Student: The target is a bacterial UPF0033 domain-containing protein: MASDSEVDVGEMGCGELIITLMRAMKPLKTGQVLKVRALDPGAFADIPAWCKMRGYELLAVPGKGNNDRYYIKKR

The starting nanobody is: QVQLVESGGGSVQAGGSLRLSCAASGSLSNFLALAWFRQAPGKGREGVAVIRRSTYYADAVKGRFTISQDNAKNTLYLQMNSLKPEDTAMYYCAASRIYHKNDPFLGLEAYDYWGQGTQVTVSS

Predicted complex (target, then binder):
């Protein structure tokens, strides 16, 4: 899946994770996609919750063929 | 947190060469962008070279400077050849966990990790 920007948050969790995502998302325009590499197990709950709170579209989460990547579209 | 420390700066005559090193306290492979910036007296900090999947250079240094990295040593390098007096500046290494496809030099805000700088002085 194509993306306009990427961020590698590694094993960051909780607040540090979200703050880093906010900084990566800030310069993107509506319709652009952020690719996120996140290794912390809590990210699987935290990233979708954050997207819902912000109104971002969560295009993909880790699963088959996608070990640790989230794709988030800025709306 | 990863700490970055530059070395290799100094004074040279125009036409000379210097090799800057940036030692990291941890793995450089975790960053999506590694860069050298410079700041001349009275001027803003400007991008010189950045390495990601490909390398990118400021027009003023293309063909003269080469950025490289050695992940086994956690070290970023800047080879500077054919130095000119206008290359005189404090040189900083920087690292980012962020990459924007349409901005190869990323704005200064994207770099969370900075060294303290090493001075390069080029006399005529």
């Amino acid at each position: 899946m194509a993306s306009d920007s990427e961020v590698d948050v590694g094993e960051m969790g909780c607040g540090e994770l979200i703050i880093t995502l906010m900084r990566a998302m800030k310069p993107l325009k509506t319709g652009q996609v952020l690719k996120v590499r996140a290794l912390d197990p809590g990210a699987f709950a935290d990233i979708p919750a954050w997207c819902k709170m912000r109104g971002y579209e969560l295009l993909a989460v880790p699963g088959k063929g996608n070990n640790d990547r989230y794709y988030i579209k800025k709306r | 947190q990863v700490q970055l420390v530059e070395s290799g700066g100094g004074s040279v005559q125009a036409g000379g060469s210097l090799r800057l090193s940036c030692a990291a306290s941890g793995s450089l492979s975790n960053f999506l962008a590694l860069a050298w910036f410079r700041q001349a007296p009275g001027k803003g900090r400007e991008g010189v070279a950045v390495i990601r999947r490909s390398t990118y250079y400021a027009d003023a240094v293309k063909g003269r400077f080469t950025i490289s990295q050695d992940n086994a040593k956690n070290t970023l390098y800047l080879q500077m050849n054919s130095l000119k007096p206008e290359d005189t500046a404090m040189y900083y290494c920087a690292a980012s966990r962020i990459y924007h496809k349409n901005d190869p030099f990323l704005g200064l805000e994207a770099y969370d990790y900075w060294g303290q700088g090493t001075q390069v002085t080029v006399s005529s």

How does it sit?

Tutor: Every structure and binding outcome here is computed, not measured. Numbering is sequential along each chain, and residues are the binder's unless marked as the target's.

CDR3 lies along the target like an extra strand: Arg97, Tyr99 and Lys101 pair backbones with target Asp8, Glu6 and Asp4. Ile98 rests against target Val7, Arg23 and Ala24, while Asp112 forms a salt bridge with that helical arginine. In CDR1, Leu32 covers target Glu6 through Asp8. Each step is compared with the parent sequence, the best design so far.

Student: Would you expect Arg97→His/His100→Pro to loosen the hold?

Tutor: Yes, the predicted hold loosens greatly. In the parent sequence, Arg97 touches target Met12 and His100 hydrogen-bonds to target Ser5. The variant has no reliable placement; proline may distort the paired stretch.

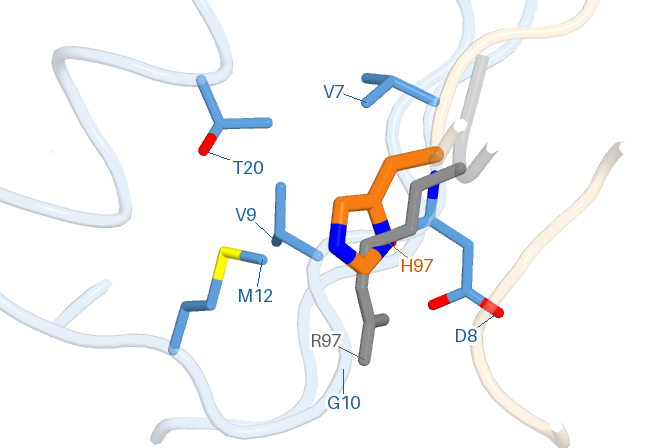
Arg97→His, old side chain gray and new orange, with target Asp8 and Met12 in blue. The close-ups each come from a single predicted structure, whose polar contacts are dashed; the text counts only contacts that most of the models share.

Student: Is Leu32→Thr/Arg97→Asn worth pursuing?

Tutor: No, predicted binding is far worse. Both original residues lean on target Asp8. Smaller, polar replacements may cover that surface poorly, though their placement is uncertain.

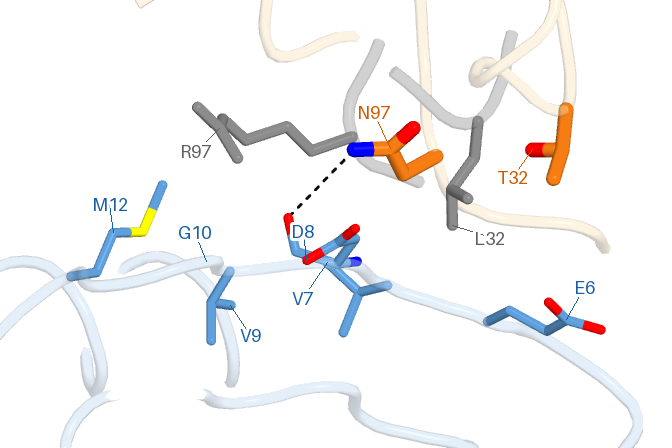
Leu32→Thr/Arg97→Asn with target Glu6, Val7 and Asp8.

Student: Does Leu32→Arg/Arg97→Lys/Tyr99→Gln compromise recognition?

Tutor: Yes, modelled recognition suffers badly. Three residues along the target strand change together, and no dependable arrangement emerges to show which matters.

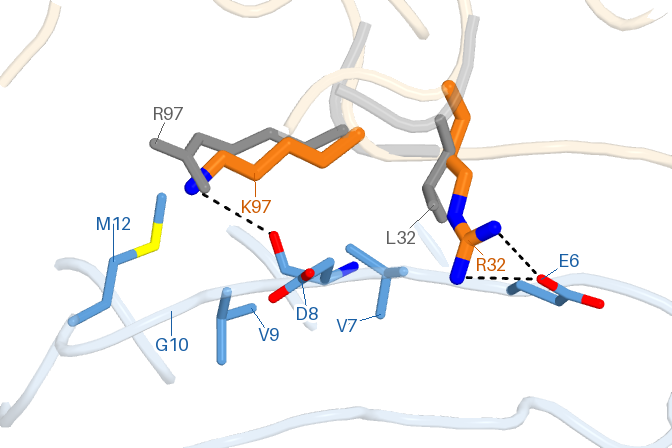
Leu32→Arg/Arg97→Lys with target Glu6, Asp8 and Met12.

Student: Would Arg97→His/His100→Ile help or hurt?

Tutor: Hurt, the prediction says. Isoleucine's side chain cannot hydrogen-bond to target Ser5 as histidine's can, but without a trustworthy structure that explanation is tentative.

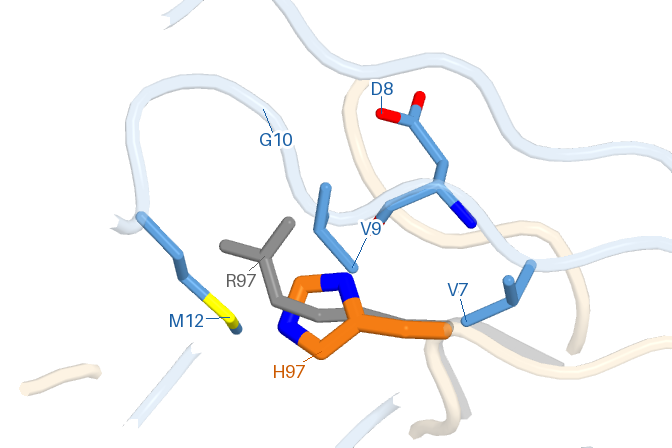
Arg97→His with target Val7, Asp8 and Met12.

Student: Would Arg97→Lys/Ile98→Val/His100→Asn loosen the hold?

Tutor: Yes, the computed hold is much looser. Valine may fill less of Ile98's space between the target strand and helix, although the new contacts are unresolved.

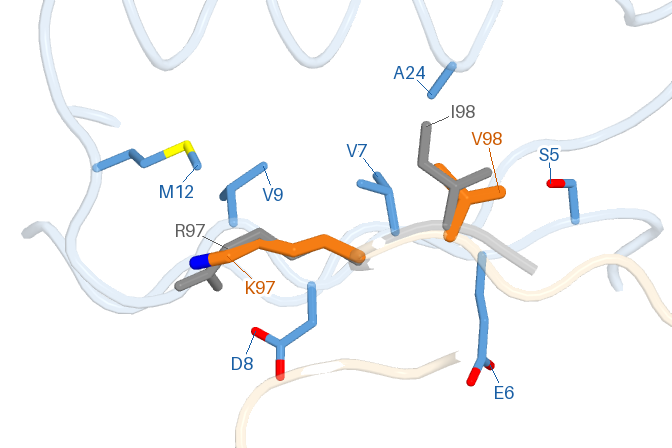
Arg97→Lys/Ile98→Val with target Val7, Asp8 and Ala24.

Student: Is Leu32→Val/Lys101→Leu worth pursuing?

Tutor: No, expected binding is far worse. Valine shortens a side chain covering the target strand, and leucine removes a positive charge beside target Asp4. Either could explain the lack of a settled fit.

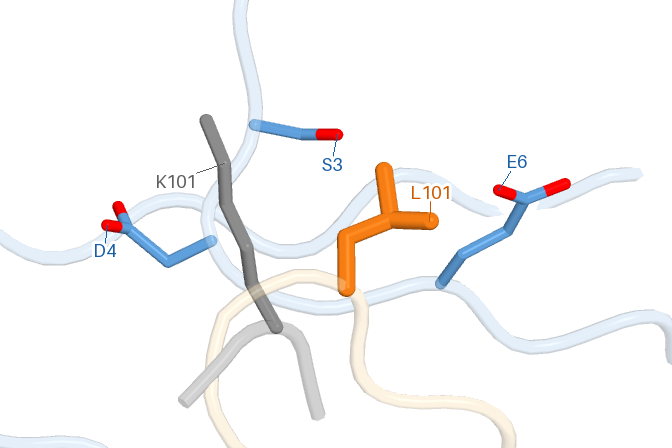
Lys101→Leu with target Ser3, Asp4 and Glu6.

Student: Does Arg97→Pro/His100→Met/Glu109→Val compromise recognition?

Tutor: Yes, predicted recognition falls sharply. The original residues hydrogen-bond to target Asp8, Ser5 and Arg23, respectively. The variant's position is uncertain, but proline lacks a backbone NH and could disrupt strand pairing.

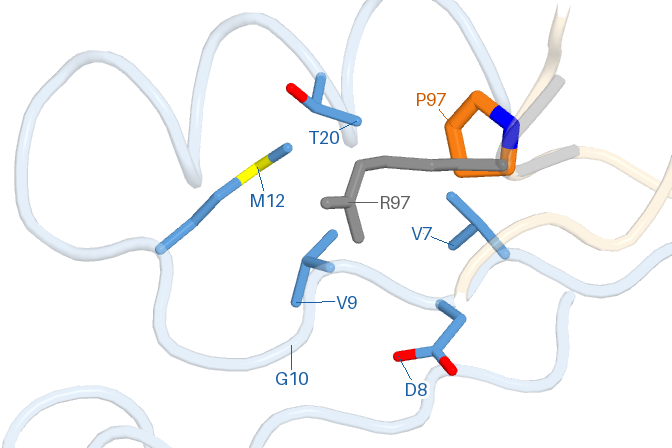
Arg97→Pro with target Asp8 and Met12.

Student: Would His100→Pro/Asp103→Gly help or hurt?

Tutor: Hurt, by a large predicted margin. His100 touches target Ser5 and Pro27, whereas Asp103 has no consistent partner. Stiffening one position and freeing another may reshape CDR3, and no convincing complex appears.

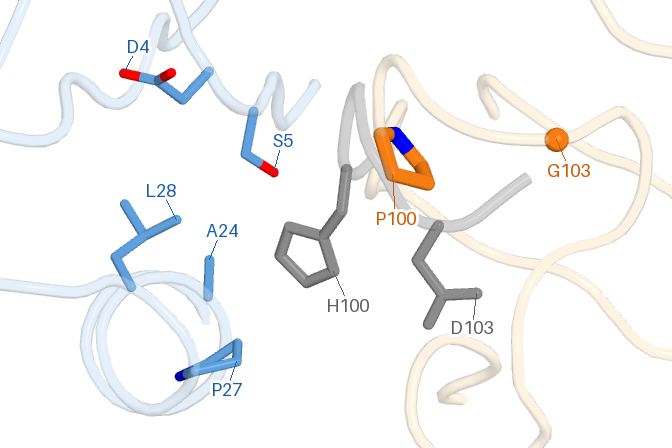
His100→Pro/Asp103→Gly with target Ser5 and Pro27.

Student: Would you expect Arg97→His/Tyr99→Arg to loosen the hold?

Tutor: Yes, the modelled hold loosens. Tyr99 lies against target Glu6, so arginine might seem a good charge match, but no reliable structure supports that pairing.

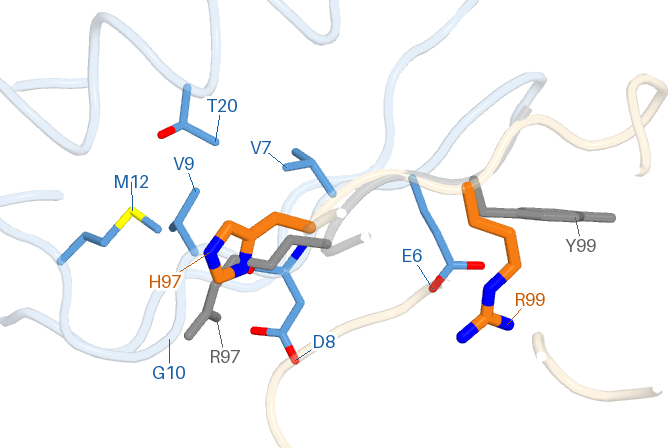
Arg97→His/Tyr99→Arg with target Glu6 and Asp8.

Student: Is Asn30→Lys/Arg97→Asn/Tyr99→Asn worth pursuing?

Tutor: No, computed binding is much worse. Asn30 only grazes target Asp8, while the other two pair with the target strand. Asparagine's weak preference for strands may contribute, though the new geometry is unclear.

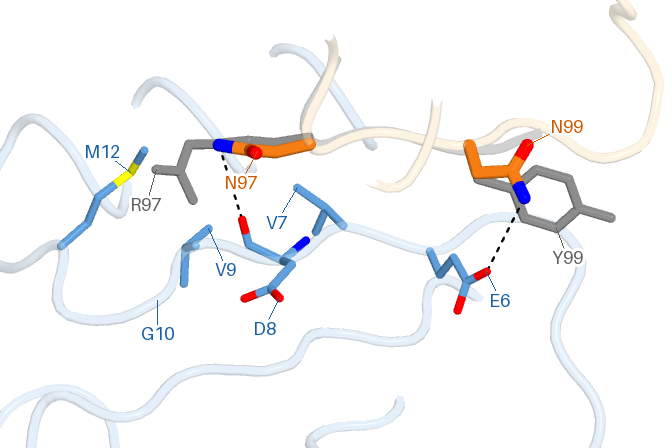
Arg97→Asn/Tyr99→Asn with target Glu6 and Asp8.

Student: Does Arg97→Asn/Tyr99→Glu compromise recognition?

Tutor: Yes, severely, in the prediction. A positive charge disappears beside target Asp8 and a negative one arrives where Tyr99 meets target Glu6. Repulsion is plausible, but the variant cannot be placed with confidence.

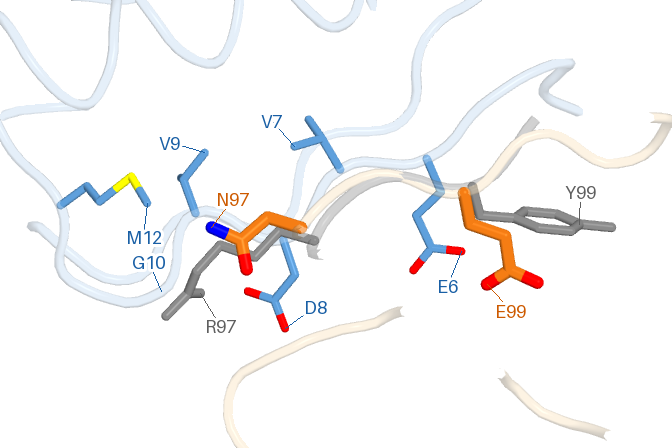
Arg97→Asn/Tyr99→Glu with target Glu6, Asp8 and Met12.

Student: Would Arg97→Lys/Ile98→Arg help or hurt?

Tutor: It is predicted to hurt greatly. Ile98's site, between hydrophobic target Val7 and positive target Arg23, probably suits arginine poorly. No clear binding arrangement emerges, and the starting design remains the parent sequence.

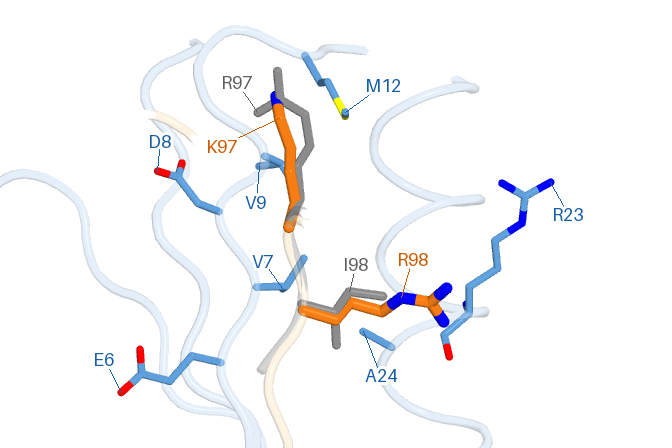
Arg97→Lys/Ile98→Arg with target Val7, Arg23 and Ala24.

Student: Would Tyr99→Phe/His100→Asn loosen the hold?

Tutor: No, the predicted hold tightens greatly. Phe99 keeps the pairing with target Glu6 and adds a backbone hydrogen bond to target Ser5. Asn100 still touches that serine, without histidine's hydrogen bond or its contact with target Pro27.

Elsewhere, Arg52 gains a salt bridge with target Glu6, while Asn30 settles against target Asp8 and hydrogen-bonds to target Arg37. The smaller side chains may let the other loops seat better, though neither substitution is tested alone. Both carry forward.

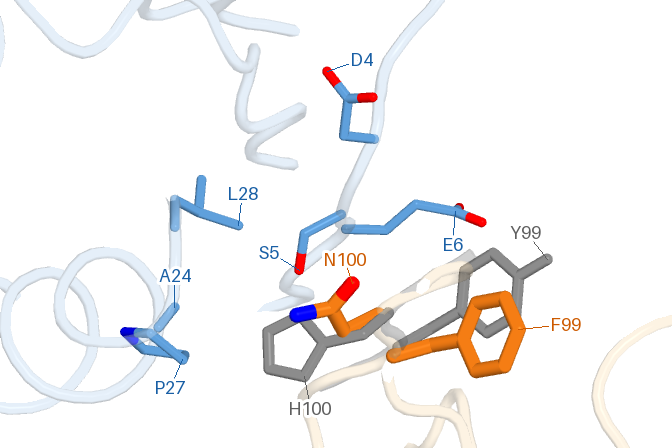
Tyr99→Phe/His100→Asn with target Ser5, Glu6 and Pro27.

Student: Is Phe31→Leu/Arg97→His worth pursuing?

Tutor: Yes, it is predicted to bind better, and becomes the parent sequence. His97 keeps arginine's hydrogen bonds to target Asp8 and its contact with target Met12. Neither residue at 31 consistently reaches the target, and Glu109 loses its backbone bond to target Arg23, so the contacts don't explain the gain. Arg97→His also appears in earlier losing steps, suggesting that the surrounding sequence matters.

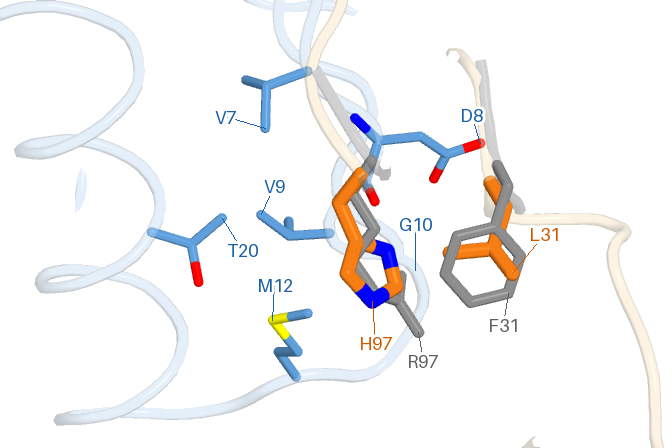
Phe31→Leu/Arg97→His with target Asp8 and Met12.

Student: Does Lys101→Arg/Asn102→Ser/Asp112→Phe compromise recognition?

Tutor: No, modelled recognition improves, and all three carry forward. Phe112 trades a salt bridge for packing against target Thr20 and Arg23, whose methyl group and long side chain may suit a ring. Of lysine's contacts, Arg101 keeps only the backbone pairing with target Asp4, and Ser102 remains peripheral.

Glu109 regains its bond and Phe99 settles against target Glu6. Asn30 gains a hydrogen bond to target Asp8's backbone as His97 loses one. No single substitution can take the credit.

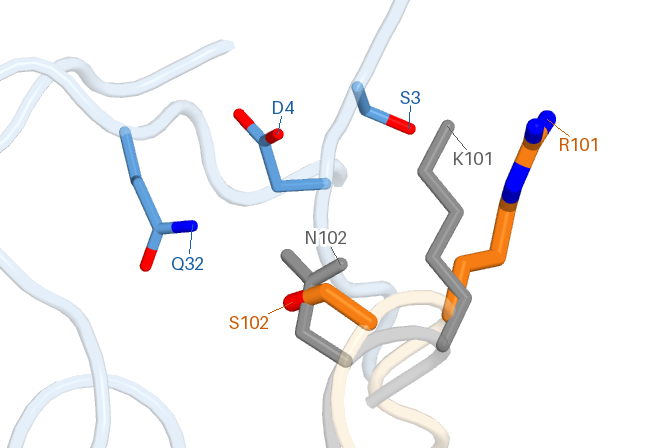
Lys101→Arg/Asn102→Ser with target Ser3, Asp4 and Gln32.

Student: Would Ile98→Pro/Phe112→Tyr help or hurt?

Tutor: Hurt, and heavily, by prediction. Both original residues lie against the target helix, and the variant has no dependable placement. Proline could both reduce that packing and bend the paired backbone; tyrosine's share is unknown.

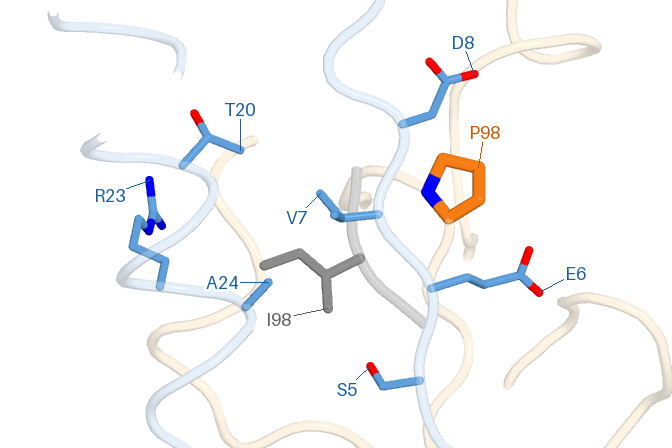
Ile98→Pro, laid onto the parent sequence's pose, with target Val7, Arg23 and Ala24.

Student: Would you expect Phe99→Tyr/Phe112→Leu to loosen the hold?

Tutor: Yes, the computed hold loosens greatly. Leu112 loses target Thr20 and only brushes target Arg23. Tyr99 keeps phenylalanine's contacts, but Arg52's salt bridge with target Glu6 disappears, perhaps disturbed by the added hydroxyl. New contacts from His97 and Glu109 apparently don't compensate.

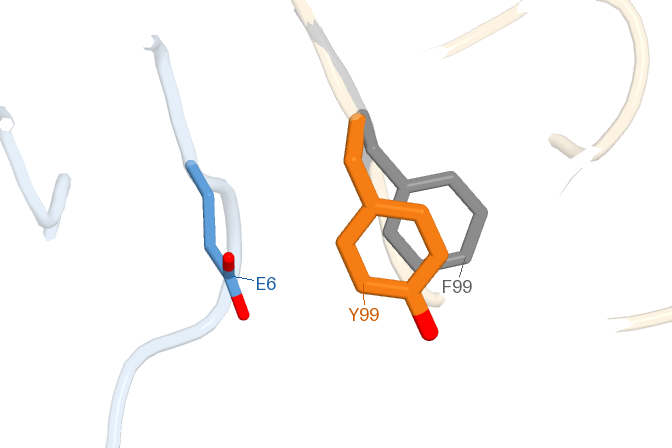
Phe99→Tyr with target Glu6.

Student: Is Leu106→Arg/Phe112→Leu worth pursuing?

Tutor: No, expected binding is worse. Arg106 touches target Pro27 as leucine does, but Leu112 again scarcely reaches the helix, and Asn100 leaves target Ser5. The lost packing seems to outweigh a new salt bridge from Arg101 to target Glu6.

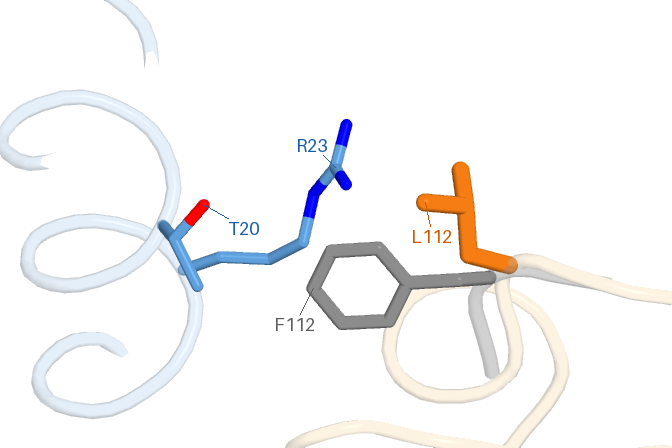
Phe112→Leu with target Thr20 and Arg23.

Student: Does Ile98→Val/Phe99→Tyr/Phe112→Asn compromise recognition?

Tutor: Yes, predicted recognition declines. Val98 keeps target Val7 and Ala24 but loses target Arg23, which Asn112 merely skims, so thinner coverage of the helix may be responsible. Tyr99 keeps its position's contacts, yet again coincides with loss of Arg52's salt bridge.

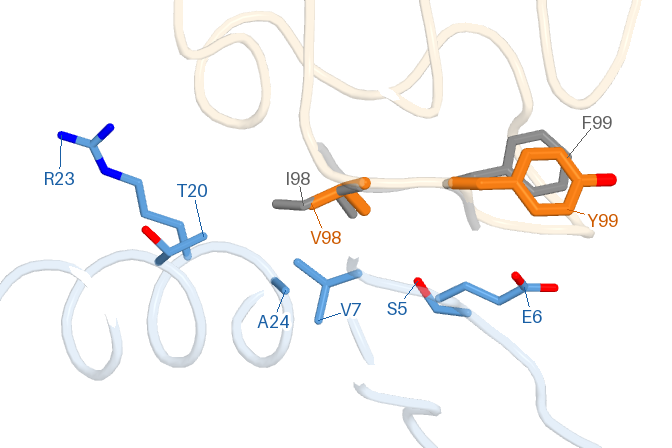
Ile98→Val/Phe99→Tyr with target Glu6, Val7 and Arg23.

Student: Which design comes out best?

Tutor: The one carrying Phe31→Leu/Arg97→His/Tyr99→Phe/His100→Asn/Lys101→Arg/Asn102→Ser/Asp112→Phe. Its interface is confidently modelled, and its predicted binding is far better than the starting design's.

Its sequence is: QVQLVESGGGSVQAGGSLRLSCAASGSLSNLLALAWFRQAPGKGREGVAVIRRSTYYADAVKGRFTISQDNAKNTLYLQMNSLKPEDTAMYYCAASHIFNRSDPFLGLEAYFYWGQGTQVTVSS

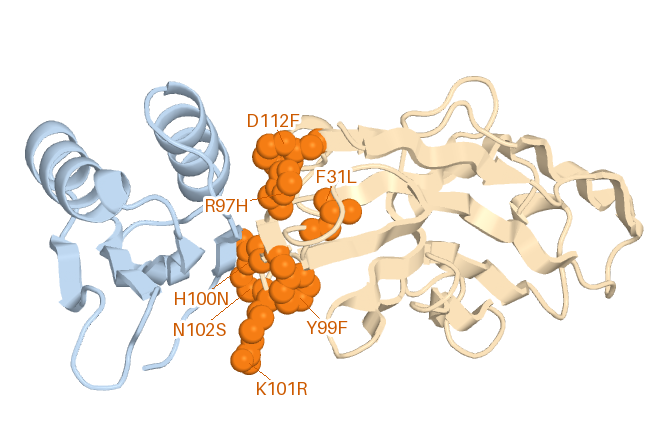
The final complex, target pale blue and binder pale orange, with side chains that differ from the start as orange spheres.

Student: What does this target want from a binder?

Tutor: The predictions favor an extended CDR3 whose positions 97, 99 and 101 pair backbones with target Asp8, Glu6 and Asp4. In a suitable sequence, 97 can be arginine or histidine, and 101 lysine or arginine.

Around that pairing, they favor hydrophobic Leu32 on the strand, Ile98 between strand and helix, and aromatic Phe112 against target Thr20 and Arg23. Phe99 with small, polar Asn100 goes with added support from Asn30 and positively charged Arg52.

They disfavor proline in the paired stretch, arginine at 98, charged or polar residues at 99, and smaller replacements for Phe112. Since every step combines substitutions, these preferences are inferences about residues working together.